Editing a minibinder against ribosomal silencing factor RsfS

The target was RsfS from Alphaproteobacteria, a protein that keeps the large and small ribosomal subunits from joining. Its site combined nonpolar side chains from strands and helices with loops rich in polar and acidic residues.

Target sequence: MKKPKTLSSKQLLEFTLKSLENDKGIDIVSIDLVGRSSIADYMIVASGNTVRQVTAMANNLIKKYKEAGIKTPSPEGMSNGDWVLIDANDILVHIFRPEVRDFYSLEKMWEKSVEEITSDIIKN

Starting binder, 68 residues: SDEELRELAIKDIEDLLKYYEEIKDETIAVIEANPGNKKEVEYKLYKLKEFSEMIAILIKYIIKRAFN

Predicted starting complex, target first:
Amino acid sequence: MKKPKTLSSKQLLEFTLKSLENDKGIDIVSIDLVGRSSIADYMIVASGNTVRQVTAMANNLIKKYKEAGIKTPSPEGMSNGDWVLIDANDILVHIFRPEVRDFYSLEKMWEKSVEEITSDIIKN
Amino acid sequence: SDEELRELAIKDIEDLLKYYEEIKDETIAVIEANPGNKKEVEYKLYKLKEFSEMIAILIKYIIKRAFN
Repeated sequence: MKKPKTLSSKQLLEFTLKSLENDKGIDIVSIDLVGRSSIADYMIVASGNTVRQVTAMANNLIKKYKEAGIKTPSPEGMSNGDWVLIDANDILVHIFRPEVRDFYSLEKMWEKSVEEITSDIIKN
Repeated sequence: SDEELRELAIKDIEDLLKYYEEIKDETIAVIEANPGNKKEVEYKLYKLKEFSEMIAILIKYIIKRAFN
């Protein structure tokens, strides 16, 4: 009996980035959250210019996960298409329209300021 | 360890709620400064509602990973 395929967090990251790139995702970024957040190992943020592009990117990613045997819950926000959230267990994927992404700037929450870290070291 | 994960989860939730409060305060300030543009006010309130719903979902995911 074949066991389901299991991808490491990094393999899942590369799989996900490839899907978003193939679908012409815009400004695709990944953030390493290991040791910094409990929500996921990696967060991916990408943009699609229209509601249709955002929902197509999300649907194609979910389809590729299913074909690879990767179980995911139903995505959030698909009906609006402004902000789609896909929980792929180790990876949390955000797909935004650009103006919505700029409005929320959510990825800033999990990025430390390099200047804050450097300032603490220098002054000590 | 499970305790370290739960500590990160509490911090994530606190950070998300703080960030929500910042966006809420900025949004309300803009609305109060320009109350006559009803269409723009409705749009900003809709975006704030969407944000609050997504924050709740993110908190649900944090709890699921840290406590289940």

The starting binder met the site with two helices. Helix 1 ran from the target's Ser37 and Ser38 to its Met109 and Phe103, while helix 2 crossed the target's Tyr104, Trp83, Leu85 and Ile39. None of these binders was made or assayed, and all structures and outcomes were computed. Each candidate was built from, and compared with, the best design so far, called the reference.

1. F51M left predicted binding about unchanged. On helix 2, the binder's Phe51 had rested against the target's Trp83 and Tyr104. Methionine kept the packing and backbone hydrogen bond with Tyr104 but lost Trp83. A flexible nonpolar chain apparently could stand in for the ring, but it offered no advantage and was not kept.

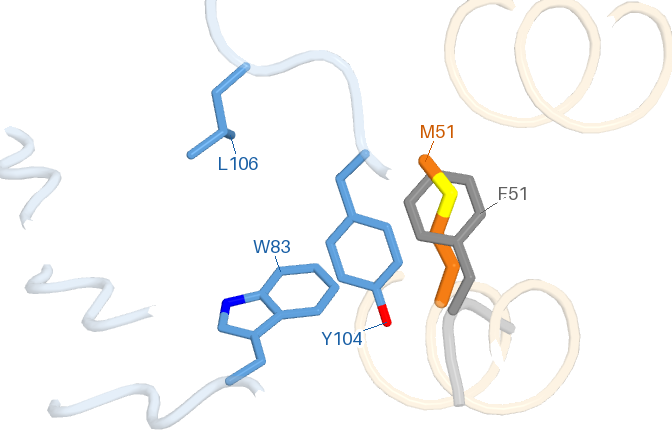
F51M is shown with the target's Trp83, Tyr104 and Leu106, with the old side chain gray, the new one orange and target residues blue. Throughout, dashed lines are the polar contacts of just the one model drawn; the text follows the consensus of the predictions, so the two can differ.

2. With D15N, predicted binding was also essentially unchanged. Asp15, on the binder's helix 1, had only grazed the target's Met109, and asparagine settled more closely against it. A neutral amide is generally easier than a charged carboxylate to place beside a nonpolar group, but that seemed to matter little here. The reference stayed as it was.

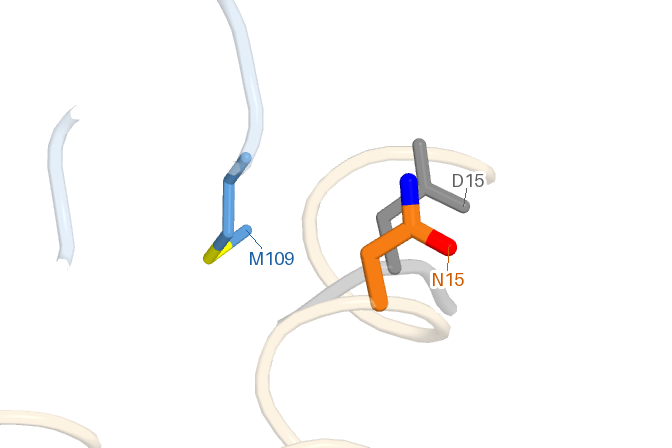
D15N is shown beside the target's Met109.

3. K47L improved predicted binding. Lys47, on the binder's helix 2, had formed a salt bridge with the target's Asp82 while lying against Val100, Phe103 and Tyr104. Leucine gave up the bridge but retained that packing and the backbone hydrogen bond to Tyr104. The binder's Thr27 also reached the target's Phe103, and its Phe51 reached Leu106. This nonpolar patch probably suited leucine better than a charged group that is costly to shield from water. The candidate became the reference.

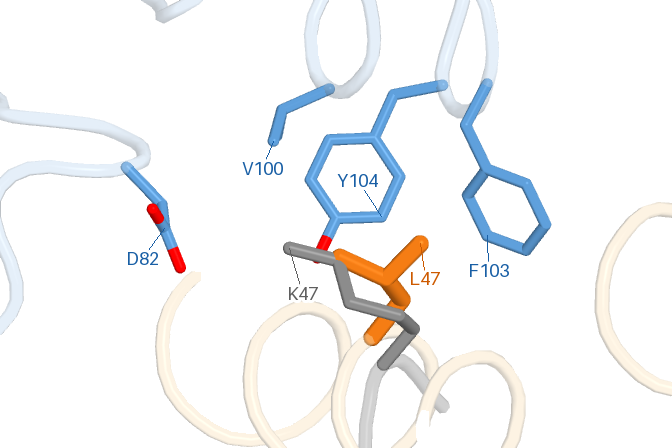
K47L is shown with the target's Asp82, Val100, Phe103 and Tyr104.

4. Together, E50Q and R65E greatly reduced predicted binding. On helix 2, Gln50 removed a negative charge near the target's Asp82 but made only faint contacts. The binder's Arg65 had hydrogen bonded to the target backbone at Ile39 and Asn89, whereas Glu65 merely brushed Ser38. The binder's Leu47 and Phe51 also lost packing with Tyr104 and Leu106, respectively. Glutamate may have been repelled by the target's acidic loops, although the pairing left each edit's share uncertain. Neither was kept.

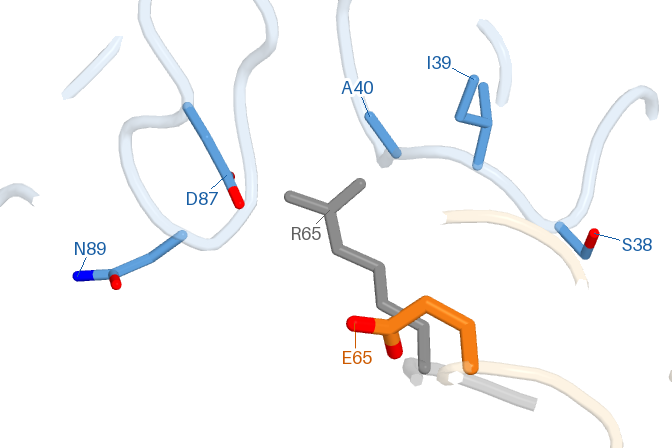
R65E is shown with the target's Ser38, Ile39, Ala40, Asp87 and Asn89.

5. Predicted binding was reduced by A9Q. At this helix 1 position, alanine and glutamine both made only marginal contact with the target's Ser38. The binder's Leu8 replaced Leu5 against that serine, and Phe51 lost the target's Leu106. The longer side chain may have shifted how the binder sat, though its own contacts did not explain the loss. Alanine stayed.

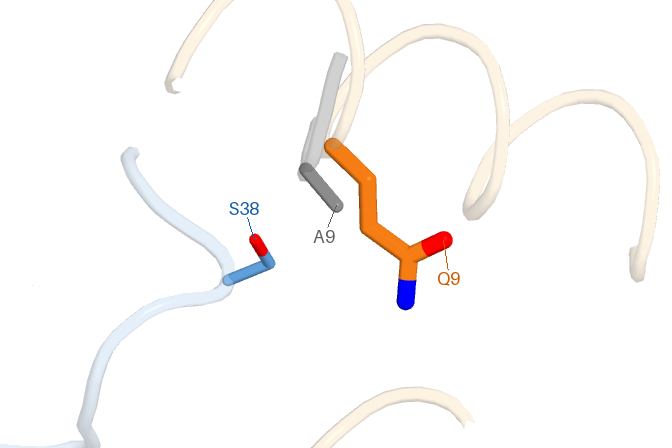
A9Q is shown beside the target's Ser38.

6. The candidate carrying Y61K showed improved predicted binding. Tyr61, on the binder's helix 2, had lain against the target's Leu85, Asp87 and Leu92. Lysine lay along Ile39, Asp87 and Leu92, formed a salt bridge with Asp87, and hydrogen bonded to the backbone of Ile39 and Asn89. Its hydrocarbon stem and charged tip plausibly matched this border between nonpolar and acidic surface. Elsewhere, the binder's Tyr46 gained packing with Asn80, while its Phe51 lost the backbone bond to Tyr104. The new reference carried K47L and Y61K.

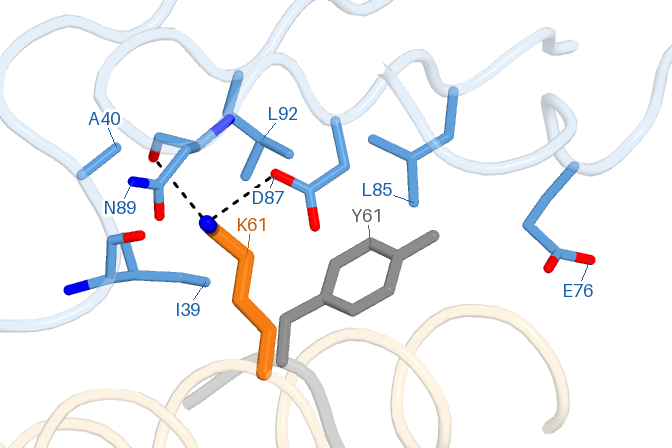
Y61K is shown with target residues including Ile39, Leu85, Asp87, Asn89 and Leu92.

7. Y19H and L58M, made together, improved predicted binding. On helix 1, His19 kept tyrosine's hydrogen bond to the target's Tyr104 backbone and its contact with Met109, lost Leu106, and leaned on Ser105 instead of bonding to it. On helix 2, Met58 kept the target's Ile39 and exchanged Leu85 for Trp83 and Leu92, while the binder's Ile57 picked up Leu85. Methionine's reach may have covered the nonpolar strand surface more fully, but neither edit could be credited alone. Both entered the reference.

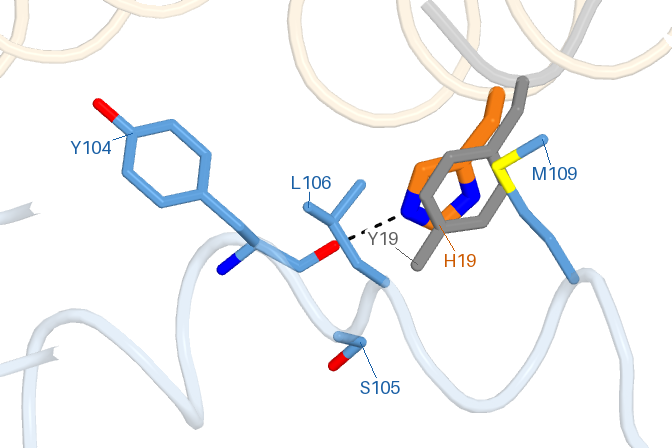
Y19H is shown with the target's Tyr104, Ser105, Leu106 and Met109.

8. K61Y, a return to the starting residue, reduced predicted binding. Tyrosine again lay against the target's Leu85, Asp87 and Leu92, without lysine's salt bridge or backbone hydrogen bonds. Other contacts shifted too, with the binder's Leu48 gaining the target's Phe103 and its Leu47 losing packing with Tyr104. The reversal supported the idea that lysine's charged tip mattered, and Lys61 was retained.

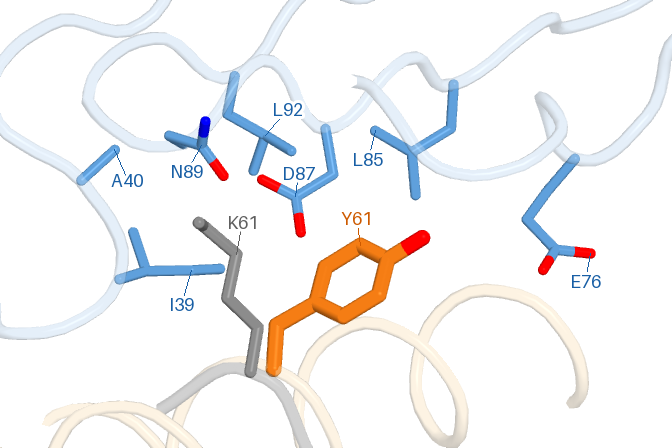
K61Y is shown with target residues including Ile39, Leu85, Asp87, Asn89 and Leu92.

9. Predicted binding was sharply reduced when L47P was combined with I62T. The binder's Leu47 had contacted the target's Phe103 and Tyr104, and its Ile62 had contacted Ile39. The candidate could not be placed reliably on the target, so its new contacts were unknown. Proline lacks the backbone amide hydrogen that a helix uses and may have distorted helix 2, while threonine offers less nonpolar surface than isoleucine. Either could have contributed, and both were discarded.

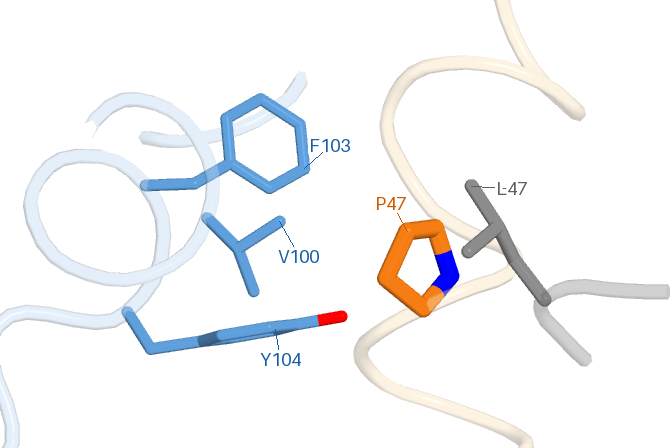
L47P is shown with the target's Val100, Phe103 and Tyr104.

10. After L5Q, predicted binding was about the same. Near the start of helix 1, glutamine replaced leucine's packing against the target's Ser38 with hydrogen bonds. The binder's Ala9 gained a backbone bond to that serine, but its Asp12 lost a bond there. Hydrogen bonds at an interface edge compete with water, which may be why the exchange brought no net gain. The reference kept Leu5.

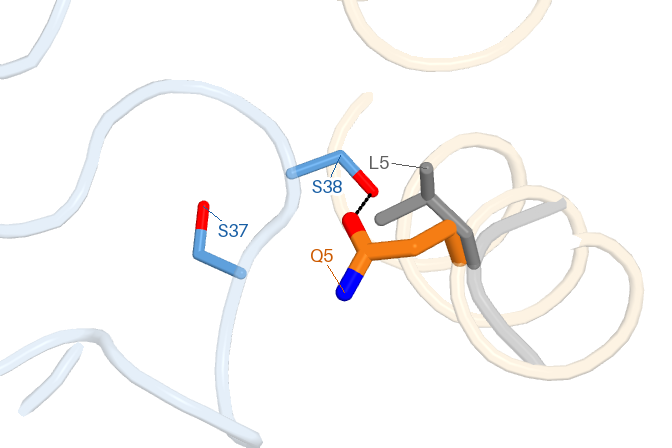
L5Q is shown with the target's Ser37 and Ser38.

11. D15V reduced predicted binding. Valine sat closer to the target's Met109 than aspartate had, while the binder's Thr27 lost the target's Phe103. Asparagine had earlier removed the same charge and approached Met109 without a penalty, so neither feature readily explained the result. Valine branches close to the backbone and may have fitted helix 1 less well. Asp15 remained.

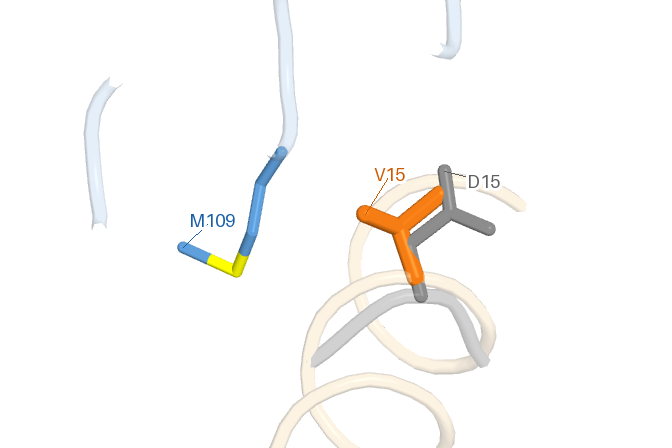
D15V is shown beside the target's Met109.

12. With K61L, predicted binding was reduced. Leucine contacted only the target's Asp87, setting a nonpolar group against a carboxylate, and lysine's salt bridge and backbone bonds disappeared. Nearby, the binder's Ile57 lost the target's Leu85, and its Arg65 lost a bond to the Ser38 backbone. Both an aromatic and an aliphatic residue had now trailed lysine, suggesting that packing alone could not replace its polar interactions. The edit was dropped.

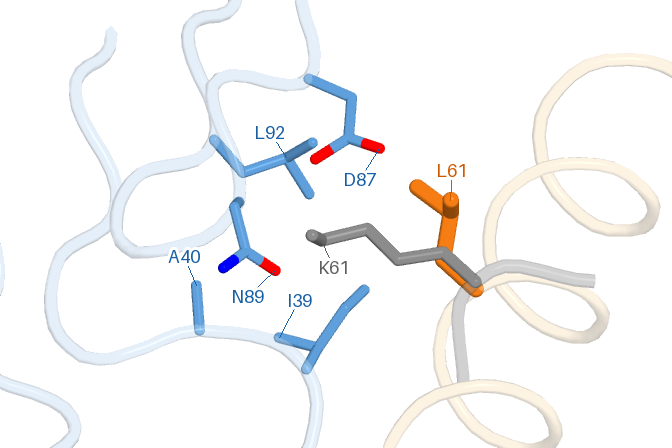
K61L is shown with the target's Ile39, Ala40, Asp87, Asn89 and Leu92.

13. The pair L47Y and M54F reduced predicted binding. On helix 2, Tyr47 added the target's Val100 to leucine's contacts. Phe54 kept the target's Trp83 and Leu85 and exchanged Glu76 for His94 and Leu106. However, the binder's His19, Thr27 and Tyr43 lost their respective contacts with Ser105, Phe103 and Arg97. One or both rings may have gained local packing at the expense of the wider fit. The reference kept Leu47 and Met54.

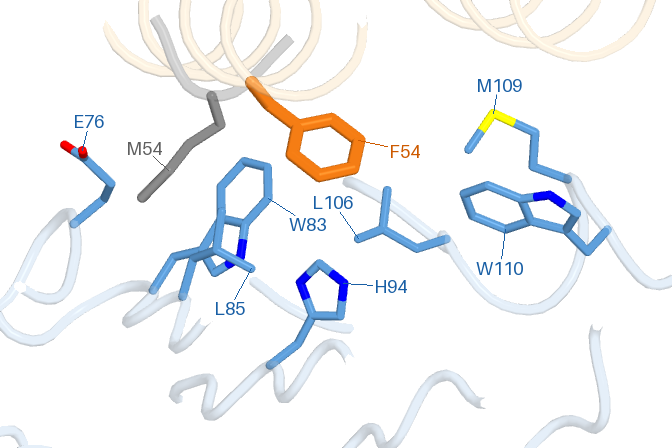
M54F is shown with target residues including Glu76, Trp83, Leu85, His94 and Leu106.

14. Y43E led to reduced predicted binding. Tyr43, on the binder's helix 2, had hydrogen bonded to the target's Arg97. Glutamate can pair with arginine, yet here it found no lasting partner, and the binder's Tyr46 lost its hydrogen bond and packing with the target's Asp82. The shorter side chain perhaps fell short of Arg97 while bringing negative charge toward Asp82. Tyrosine was kept.

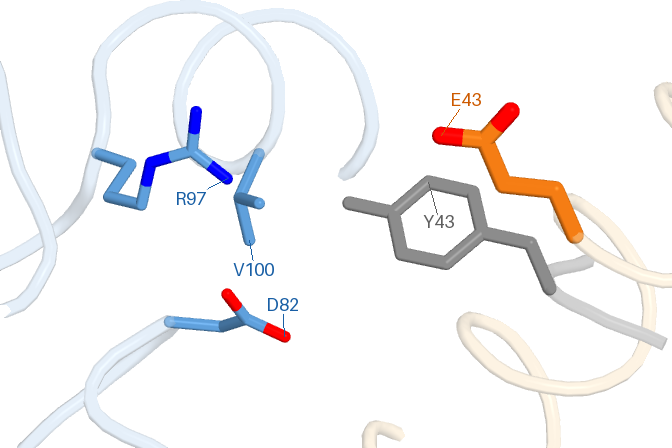
Y43E is shown with the target's Asp82, Arg97 and Val100.

15. Predicted binding was roughly unchanged by R65M. In this reference, the binder's Arg65 had formed salt bridges with the target's Asp41 and Asp90 and hydrogen bonds to the backbone of Ser38, Ile39 and Asn89. Methionine only skimmed those loops, so the contacts did not account for the outcome. Arginine's bonds may have just repaid the cost of shedding water. In hindsight, the drop with E50Q and R65E probably involved more than losing arginine. The edit was not adopted.

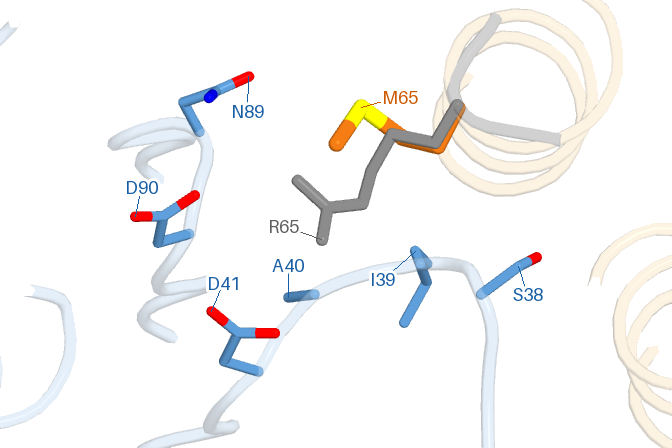
R65M is shown with the target's Ser38, Ile39, Ala40, Asp41, Asn89 and Asp90.

16. L48K made no appreciable difference to predicted binding. Leu48, on the binder's helix 2, had been at the fringe of the target's Phe103, and lysine made no persistent contact. The binder's Lys44 replaced Thr27 against Phe103, among other shifts. Position 48 was probably peripheral enough to tolerate a charge, and the reference stood.

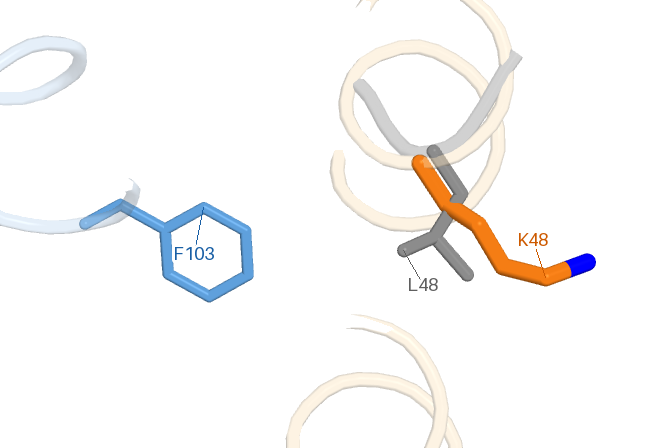
L48K is shown beside the target's Phe103.

The best design overall was candidate 7, which carried Y19H, K47L, L58M and Y61K. Its predicted binding was greatly improved over the start, and its interface was modelled with confidence.

Final binder: SDEELRELAIKDIEDLLKHYEEIKDETIAVIEANPGNKKEVEYKLYLLKEFSEMIAIMIKKIIKRAFN

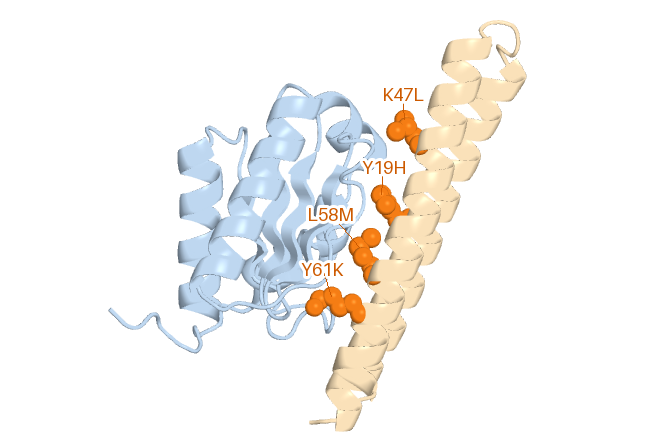
The final complex is shown with the target pale blue, the binder pale orange and the side chains that differ from the start as orange spheres.

Overall, the predictions favored a nonpolar middle on helix 2 with well-placed polar groups at either end. Leucine at binder position 47 suited the target's Phe103 and Tyr104, while the binder's Phe51, Met54, Ile57, Met58 and Ile62 covered the surface around Trp83, Leu85 and Ile39. The best-supported preference was for lysine at 61, reaching the target's Asp87 and nearby loop backbone. At the other end, tyrosine at 43 was preferred to glutamate opposite Arg97. On helix 1, Asp12 bonded to the target's Ser37 and Ser38 but was never varied, and His19 was favored in combination with Met58.

The predictions disfavored tyrosine or leucine at binder position 61, glutamine at 9 and valine at 15. They also disfavored the paired edits that put aromatic rings at 47 and 54, proline at 47 with threonine at 62, or glutamine at 50 with glutamate at 65. Positions 5, 48, 51 and 65 each tolerated a substitution. Matching each side chain to its surroundings appeared to serve predicted binding better than simply adding contacts.